# Side-chain substitutions in a nanobody designed against a Pandoraea MliC family protein

The target was an MliC family protein from an unclassified Pandoraea, possibly a single domain of it, with this sequence: MSYLCENGHVAVVVYDDHNLGGDVTLYWAGKREVLKPTRAASGEKHVGRTLIWWSKGPEGTLYTAKGEQPITQCKE

The starting design was a nanobody (VHH) of 123 residues: QVQLVESGGGLVQAGGSLRLSCAASGRTSSIEIMGWFRQAPGKERESVAAIILRFDVTHYADSVKGRFTISRDNSKNTVYLQMNSLKPEDTAVYYCAALVPFESVGEEDYDYWGQGTQVTVSS

Folding the sequences together gives this model.
């Protein structure tokens, strides 16, 4: 799925059927990172080494993994 | 297993244009992202632009957005960087790089690099 972010970048999140643990692959800002599902009170949270993808419906937000600082908001 | 060769660098006046090419050979089907980086003397190498080949999704550094365009030619395994409205600050060695994900590594860095091509923008 492709998301247009407020900073003008496009995030691509791939939900692979081979990923039995619910992992996703995030392509963003010329980087590739595998993110693992993590518990959240709302939406879907996937956490990687440097990035968090936290989504709900057609929207999602990127955060830094360290400090959980918001980077940008994105929409399908 | 992948070789990258850049071309198209040179000397150009400020405001001018150049088009860089990067020809990939070897096991090119494994490449997921191709990118352009640059390094000016005394500075760290920085990302300029990237393209995710499977999705044709591009990314640009803020300093070049609107002036540079990354594109590709599927028939030749070649990626281009069209550089317009060049500024002296764009002077650097430009490198083509390829990201090939490996099973044993969770996060992948760019693994293959060209030798670089010099771009010099005179004022």
């Amino acid at each position: 799925m492709s998301y247009l972010c407020e900073n003008g970048h496009v995030a691509v999140v791939v939900y692979d059927d081979h990923n039995l643990g619910g992992d996703v692959t995030l392509y963003w800002a010329g980087k590739r990172e595998v993110l693992k599902p993590t518990r959240a009170a709302s939406g879907e949270k996937h956490v990687g080494r440097t990035l968090i993808w936290w989504s709900k419906g057609p929207e999602g937000t990127l955060y830094t993994a360290k400090g959980e600082q918001p980077i940008t908001q994105c929409k399908e | 297993q992948v070789q990258l060769v850049e071309s198209g660098g040179g000397l150009v006046q400020a405001g001018g244009s150049l088009r860089l090419s990067c020809a990939a050979s070897g096991r090119t089907s494994s490449i997921e992202i191709m990118g352009w980086f640059r390094q000016a003397p005394g500075k760290e190498r920085e990302s300029v632009a990237a393209i995710i080949l499977r999705f044709d999704v591009t990314h640009y550094a803020d300093s070049v957005k609107g002036r540079f365009t990354i594109s590709r030619d599927n028939s030749k395994n070649t990626v281009y960087l069209q550089m317009n409205s060049l500024k002296p600050e764009d002077t650097a060695v430009y490198y083509c790089a390829a990201l090939v994900p490996f099973e044993s590594v969770g996060e992948e860095d760019y693994d293959y690099w060209g030798q670089g091509t010099q771009v010099t923008v005179s004022s």

Residues are numbered sequentially along each chain, with no antibody numbering scheme. All structures and outcomes described here were computed, and none was checked by experiment.

The site lay mainly on the target's strands. Val10, Val12, Val14 and Tyr27 formed a hydrophobic patch, with His9 at its edge. A short loop at Ala29 and Gly30 led into a strand carrying Lys31, Arg32, Glu33 and Val34, and another loop supplied Arg49. In the starting design, the nanobody's CDR2 covered the hydrophobic patch, CDR1 met Tyr27, Lys31 and Arg32, and CDR3 reached Gly30, Arg32 and Arg49. Each round compared a variant with its parent, the best design up to that point.

## Round 1. F55N

The binder's Phe55, in CDR2, rested against the target's Val12, Val14 and Tyr27, and F55N replaced it with a small amide. Computed binding went down sharply. The variant could not be placed reliably on the target, so its contacts are unknown. Asparagine probably covered too little of the patch, and the valine side chains offered it no hydrogen-bond partner.

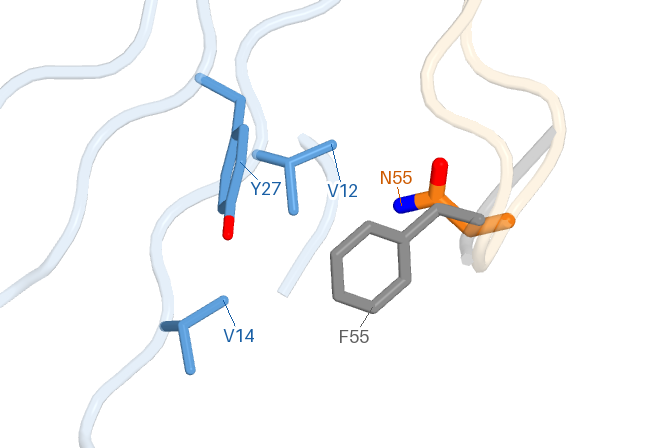
F55N is overlaid on the parent's pose, with the old side chain in gray, the new one in orange and the target's Val12, Val14 and Tyr27 in blue. Here and below, any dashes link polar atoms that lie close in one sampled model; only those that persist from model to model count as bonds in the text.

## Round 2. F55V

F55V exchanged the same ring, with its contacts to Val12, Val14 and Tyr27, for a short, branched hydrocarbon. The variant underperformed in silico by a wide margin, and its binding mode was uncertain. Valine is nonpolar, but it was probably too short to span the patch.

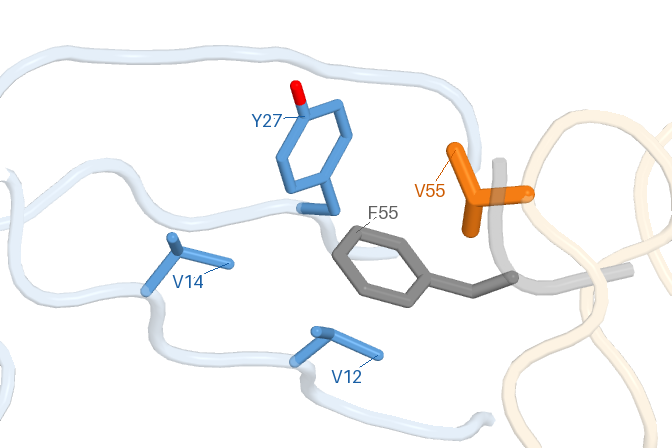
F55V is shown beside the target's Val12, Val14 and Tyr27.

## Round 3. F55L

The substitution F55L offered that patch a longer aliphatic side chain in place of the ring. Computed binding again fell steeply, and no dependable complex emerged. Since leucine retains much of phenylalanine's hydrophobicity, the result suggested that the ring's flat shape or extra reach mattered.

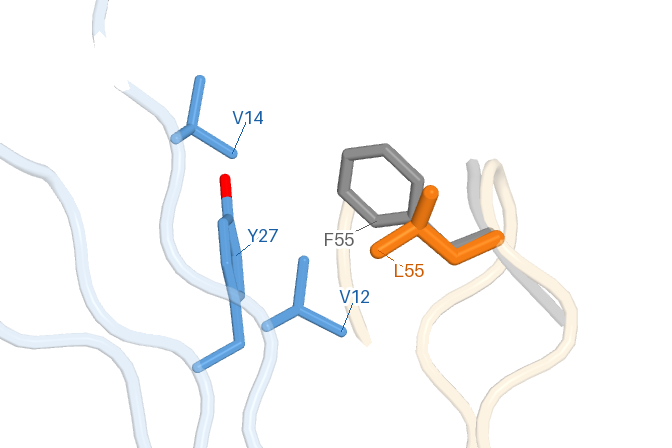
F55L is superimposed on the parent's pose near the target's Val12, Val14 and Tyr27.

## Round 4. F55W

F55W enlarged the aromatic group that lay on the target's two valines and Tyr27. This variant underperformed the parent in silico, though less severely than the preceding three. Its placement was also doubtful. An aromatic face may have preserved some of the fit, with the indole too bulky to sit as the phenyl ring had.

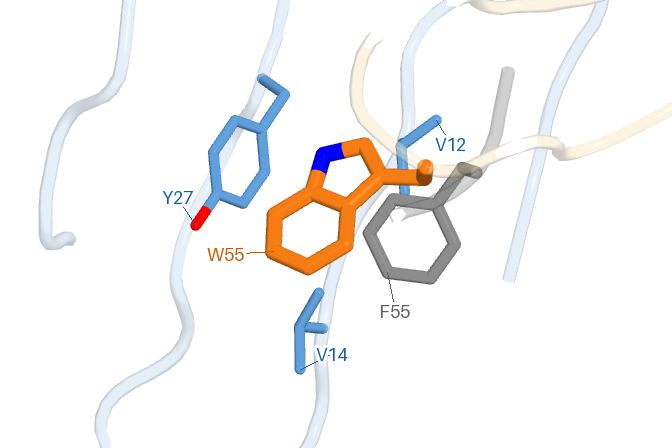
F55W appears with the target's Val12, Val14 and Tyr27.

## Round 5. F55E

With F55E, a carboxylate took the place of the ring on the hydrophobic patch. The drop in computed binding was large, and the model settled on no trustworthy arrangement. Burying a charge against valines is costly, which probably compounded the loss of the ring. Phe55 stayed in the parent.

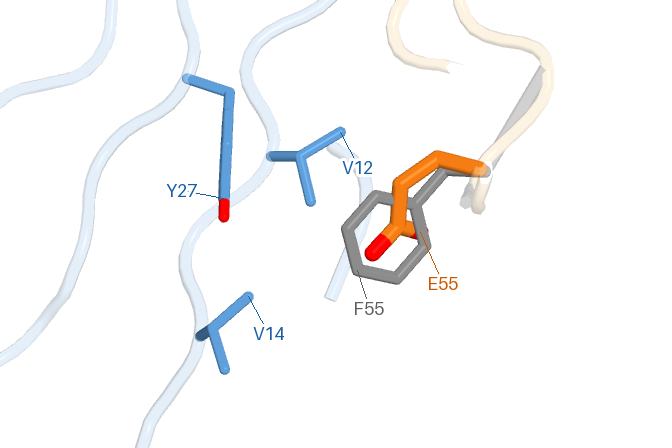
F55E is laid over the parent's pose among the target's Val12, Val14 and Tyr27.

## Round 6. G106P and E107R

Two CDR3 substitutions, G106P and E107R, were made together. The binder's Gly106 had only grazed the target's Arg32 and Val34, while Glu107 formed a salt bridge with Arg49. The pair underperformed badly in silico and yielded no reliable pose. Proline restricts the backbone and lacks an amide hydrogen, and the new arginine would have faced a like charge. Either could have been responsible.

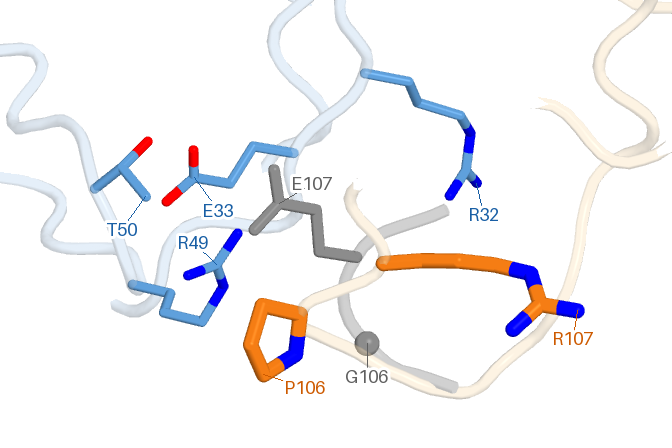
E107R and G106P are mapped onto the parent's pose beside the target's Arg32, Glu33, Arg49 and Thr50.

## Round 7. Y110L

Tyr110 in CDR3 was hydrogen-bonded to the backbone of the target's Gly30, and Y110L made it a leucine. Computed binding went down markedly, leaving the geometry of the complex unresolved. A leucine side chain cannot form that bond, although the loss of the ring may also have counted.

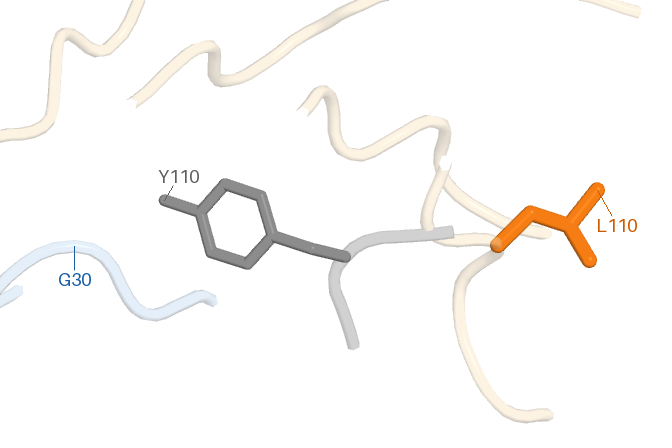
Y110L is overlaid on the parent's pose next to the target's Gly30.

## Round 8. E107Q

E107Q removed the charge from the CDR3 glutamate that paired with the target's Arg49, while preserving its length. Computed binding was essentially unchanged, and the parent was retained. Gln107 hydrogen-bonded to Arg49 and lay against it. A neutral contact apparently served about as well as the salt bridge.

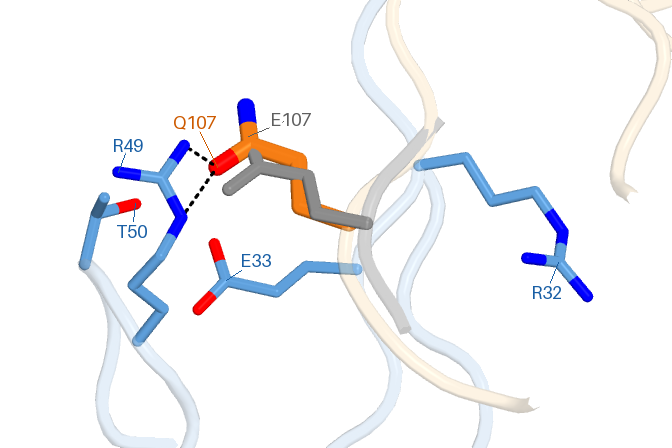
E107Q is shown with the target's Arg32, Glu33, Arg49 and Thr50.

## Round 9. V57W

The binder's Val57, in CDR2, sat against the target's Val10 and Val12. The substitution V57W, which greatly enlarged it, sent computed binding far down. No credible pose was obtained, but an indole was plausibly too large for a space where small side chains had met.

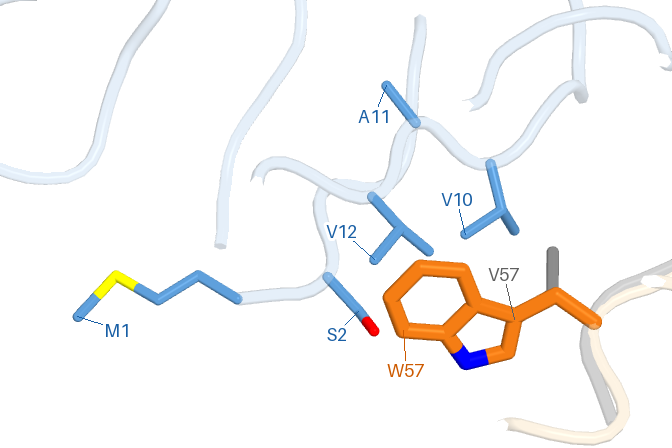
V57W is placed on the parent's pose near the target's Ser2, Val10 and Val12.

## Round 10. I33A and V57I

I33A shortened the CDR1 residue that touched the target's Lys31, and V57I added a carbon to the residue facing Val10 and Val12. Together they underperformed heavily in silico, and the variant's position on the target was unclear. Lost packing at Lys31 or crowding at the valines could explain this, but the two effects could not be separated.

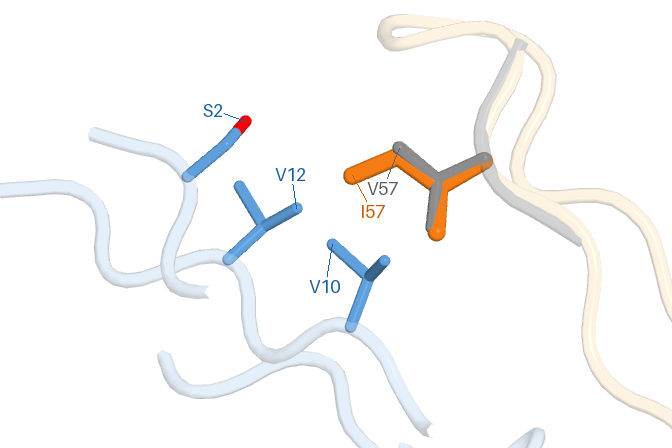
V57I is superimposed on the parent's pose with the target's Ser2, Val10 and Val12.

## Round 11. L99S

Leu99 in CDR3 leaned on the target's Arg32, and L99S reduced it to a small polar residue. Computed binding went down, plainly but not drastically, and the pose became unreliable. Arginine has an aliphatic stem that a leucine can cover, and serine probably left it exposed.

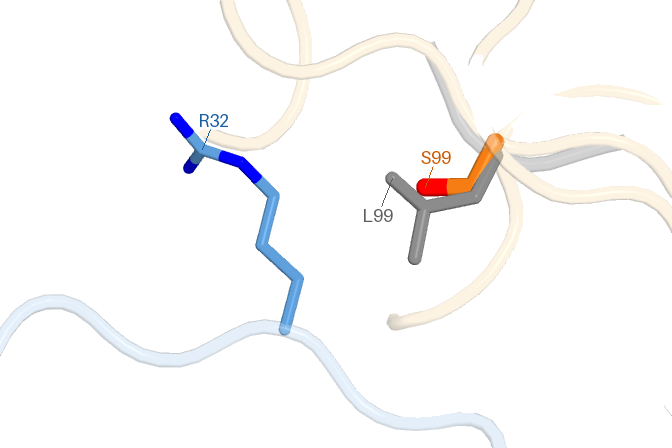
L99S is laid onto the parent's pose beside the target's Arg32.

## Round 12. I52T

I52T put a smaller, hydroxyl-bearing side chain where Ile52 of CDR2 had contacted the target's Tyr27. The variant fell well short of the parent in silico and had no well-defined binding mode. Threonine keeps the branching of isoleucine, so the likely cost was the loss of nonpolar surface against the ring.

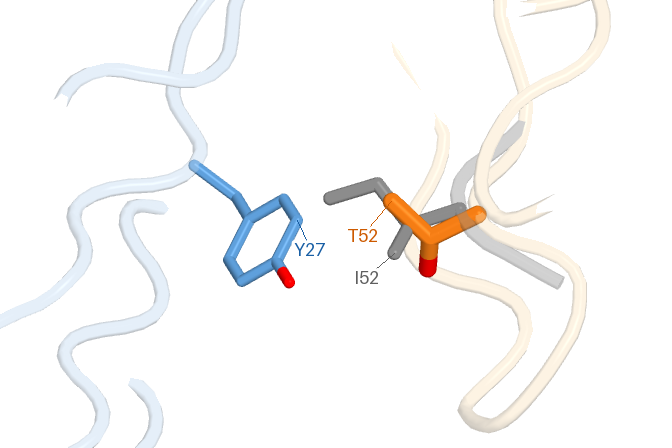
I52T is overlaid on the parent's pose next to the target's Tyr27.

## Round 13. E32K

The binder's Glu32, in CDR1, lay against the target's Tyr27, hydrogen-bonded to it, and formed a salt bridge with the target's Arg32. E32K reversed its charge. A large decline in computed binding followed, with no convincing placement. Lysine would have turned the attraction to Arg32 into repulsion and probably disrupted the bond to Tyr27.

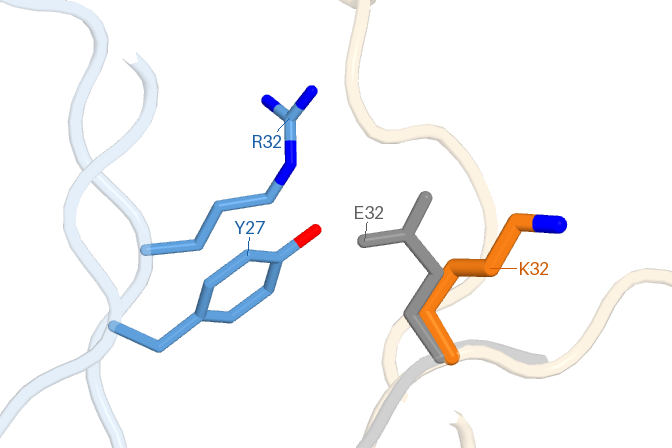
E32K is mapped onto the parent's pose with the target's Tyr27 and Arg32.

## Round 14. H59Y and E107Y

H59Y and E107Y introduced two tyrosines. His59 in CDR2 had touched the target's His9 and Ala29, and Glu107 in CDR3 had held the salt bridge to Arg49. Computed binding went up, and this variant became the parent.

Tyr59 kept the contacts with His9 and Ala29, while Tyr107 lay against Glu33 and Arg49. Elsewhere, the binder's Glu32 stopped packing against Tyr27. Aromatic rings can cover the long side chains of charged residues, and broader contact at either position may have helped. Neither substitution was tested alone, so the gain belonged to the pair.

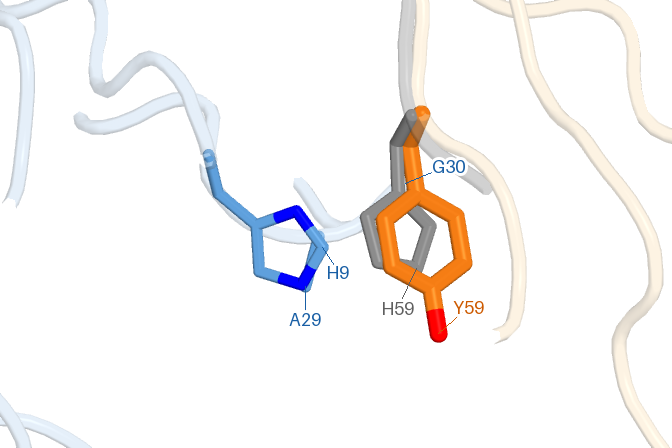
H59Y is shown with the target's His9, Ala29 and Gly30.

## Round 15. A50S

A50S added a hydroxyl to a CDR2 alanine that only brushed the target's Gly30. The variant performed on a par with the parent in silico and was not carried forward. Ser50 remained just as peripheral. The model lost the contacts of the binder's Ile33 with Lys31 and of Tyr59 with His9, along with a backbone hydrogen bond between Gly106 and the target's Val34. The contacts did not explain why these losses cost so little.

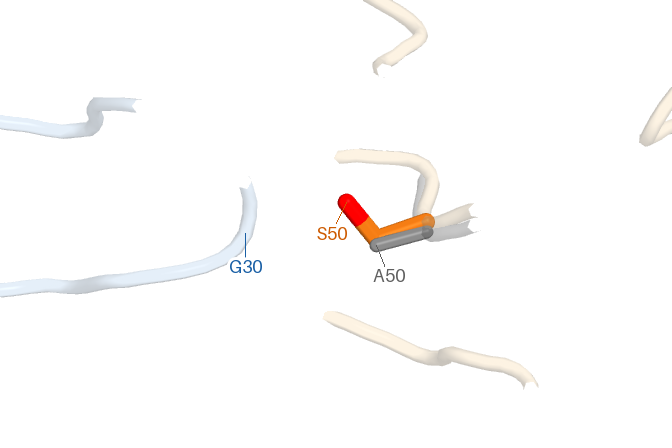
A50S appears beside the target's Gly30.

## Round 16. I52Y

I52Y placed a phenolic ring at the CDR2 position where isoleucine had packed on the target's Tyr27. The variant outperformed the parent in silico by a wide margin and replaced it.

Tyr52 contacted Val12, Tyr27 and Gly30, and hydrogen-bonded to the backbone of Ala29 and Gly30. The binder's framework residue Asp62 also gained a hydrogen bond to His9. Tyrosine seemed to suit both features of this spot, with a ring to cover the hydrophobic patch and a hydroxyl far enough out to reach the loop backbone. The short threonine of round 12 would have lacked both the surface and the reach.

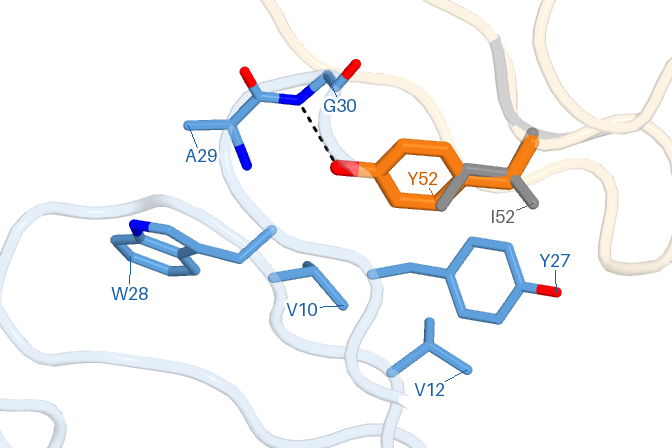
I52Y is shown among the target's Val10, Val12, Tyr27, Trp28, Ala29 and Gly30.

## Round 17. Y52V

Y52V substituted a small aliphatic residue for the tyrosine that bridged the target's Val12, Tyr27 and the Ala29–Gly30 loop. Computed binding went down sharply. Val52 touched only Tyr27, and the hydrogen bonds to the loop disappeared. The binder's Asp62 lost its bond to His9 and Tyr110 its packing on Gly30, although Glu32 settled back against Tyr27. This supported the inference that position 52 benefited from both length and a polar tip, and Tyr52 was kept.

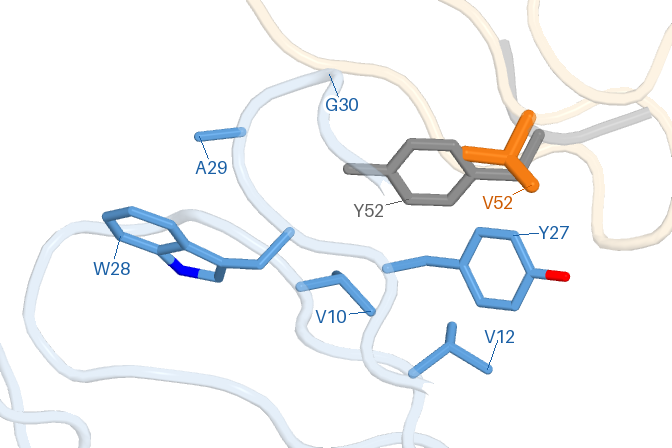
Y52V is shown with the target's Val10, Val12, Tyr27, Trp28, Ala29 and Gly30.

## Round 18. I33A and E108G

I33A trimmed the CDR1 isoleucine, which by then contacted both Tyr27 and Lys31 of the target, and E108G removed a CDR3 side chain that formed a salt bridge with Arg32. The double variant underperformed greatly in silico, and its pose could not be trusted. Lost packing, a lost charge pair or a more flexible CDR3 could each have contributed. I33A had now appeared in two unfavorable pairs, which raised suspicion without isolating its effect.

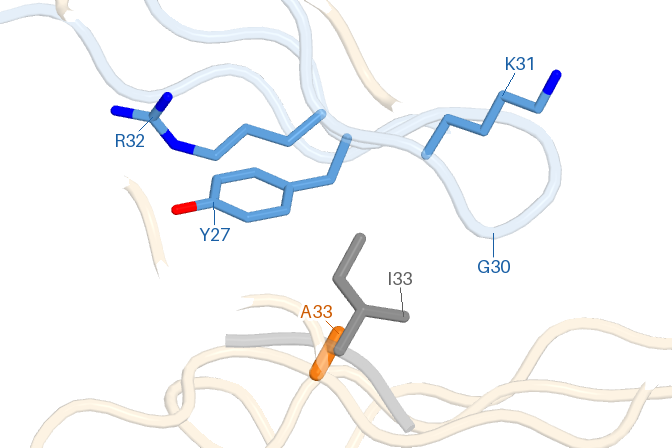
I33A appears with the target's Tyr27, Gly30, Lys31 and Arg32.

## The resulting design

The best design came from round 16 and carried I52Y, H59Y and E107Y: QVQLVESGGGLVQAGGSLRLSCAASGRTSSIEIMGWFRQAPGKERESVAAIYLRFDVTYYADSVKGRFTISRDNSKNTVYLQMNSLKPEDTAVYYCAALVPFESVGYEDYDYWGQGTQVTVSS

It far outperformed the starting design in silico, and its interface was predicted with confidence. Besides the contacts already described, the binder's Arg54 hydrogen-bonded to the target's Tyr27, and framework Lys65 to the backbone of Gly8. Tyr107 also reached Thr50.

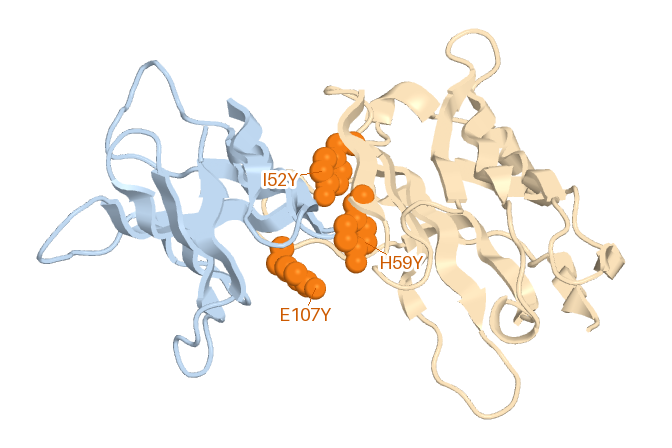
The final complex is shown with the target in pale blue, the binder in pale orange and the side chains that differ from the start as orange spheres.

## What the predictions favored at this site

The predictions favored a closely fitted aromatic cover over the target's hydrophobic patch. At binder position 55, phenylalanine surpassed every alternative tried against Val12, Val14 and Tyr27. At position 52, tyrosine joined that patch to the Ala29–Gly30 backbone, and Tyr110 bonded to the same loop. Position 57 appeared to need a compact hydrophobic residue facing Val10 and Val12.

Around the target's Arg32, the preferred design combined acidic residues at binder positions 32 and 108 with nonpolar packing from Leu99 and Pro101, while Ile33 covered Tyr27 and Lys31. Single substitutions supported Glu32 and Leu99, but the evidence for Ile33 and Glu108 came only from pairs. The target's Arg49 did not require an opposite charge, since glutamine was tolerated at position 107 and tyrosines at 59 and 107 were favorable together.

The models argued against replacing Phe55, placing short side chains at 52, putting tryptophan at 57, shrinking Leu99 to serine, exchanging Tyr110 for leucine, and bringing a positive charge to binder position 32.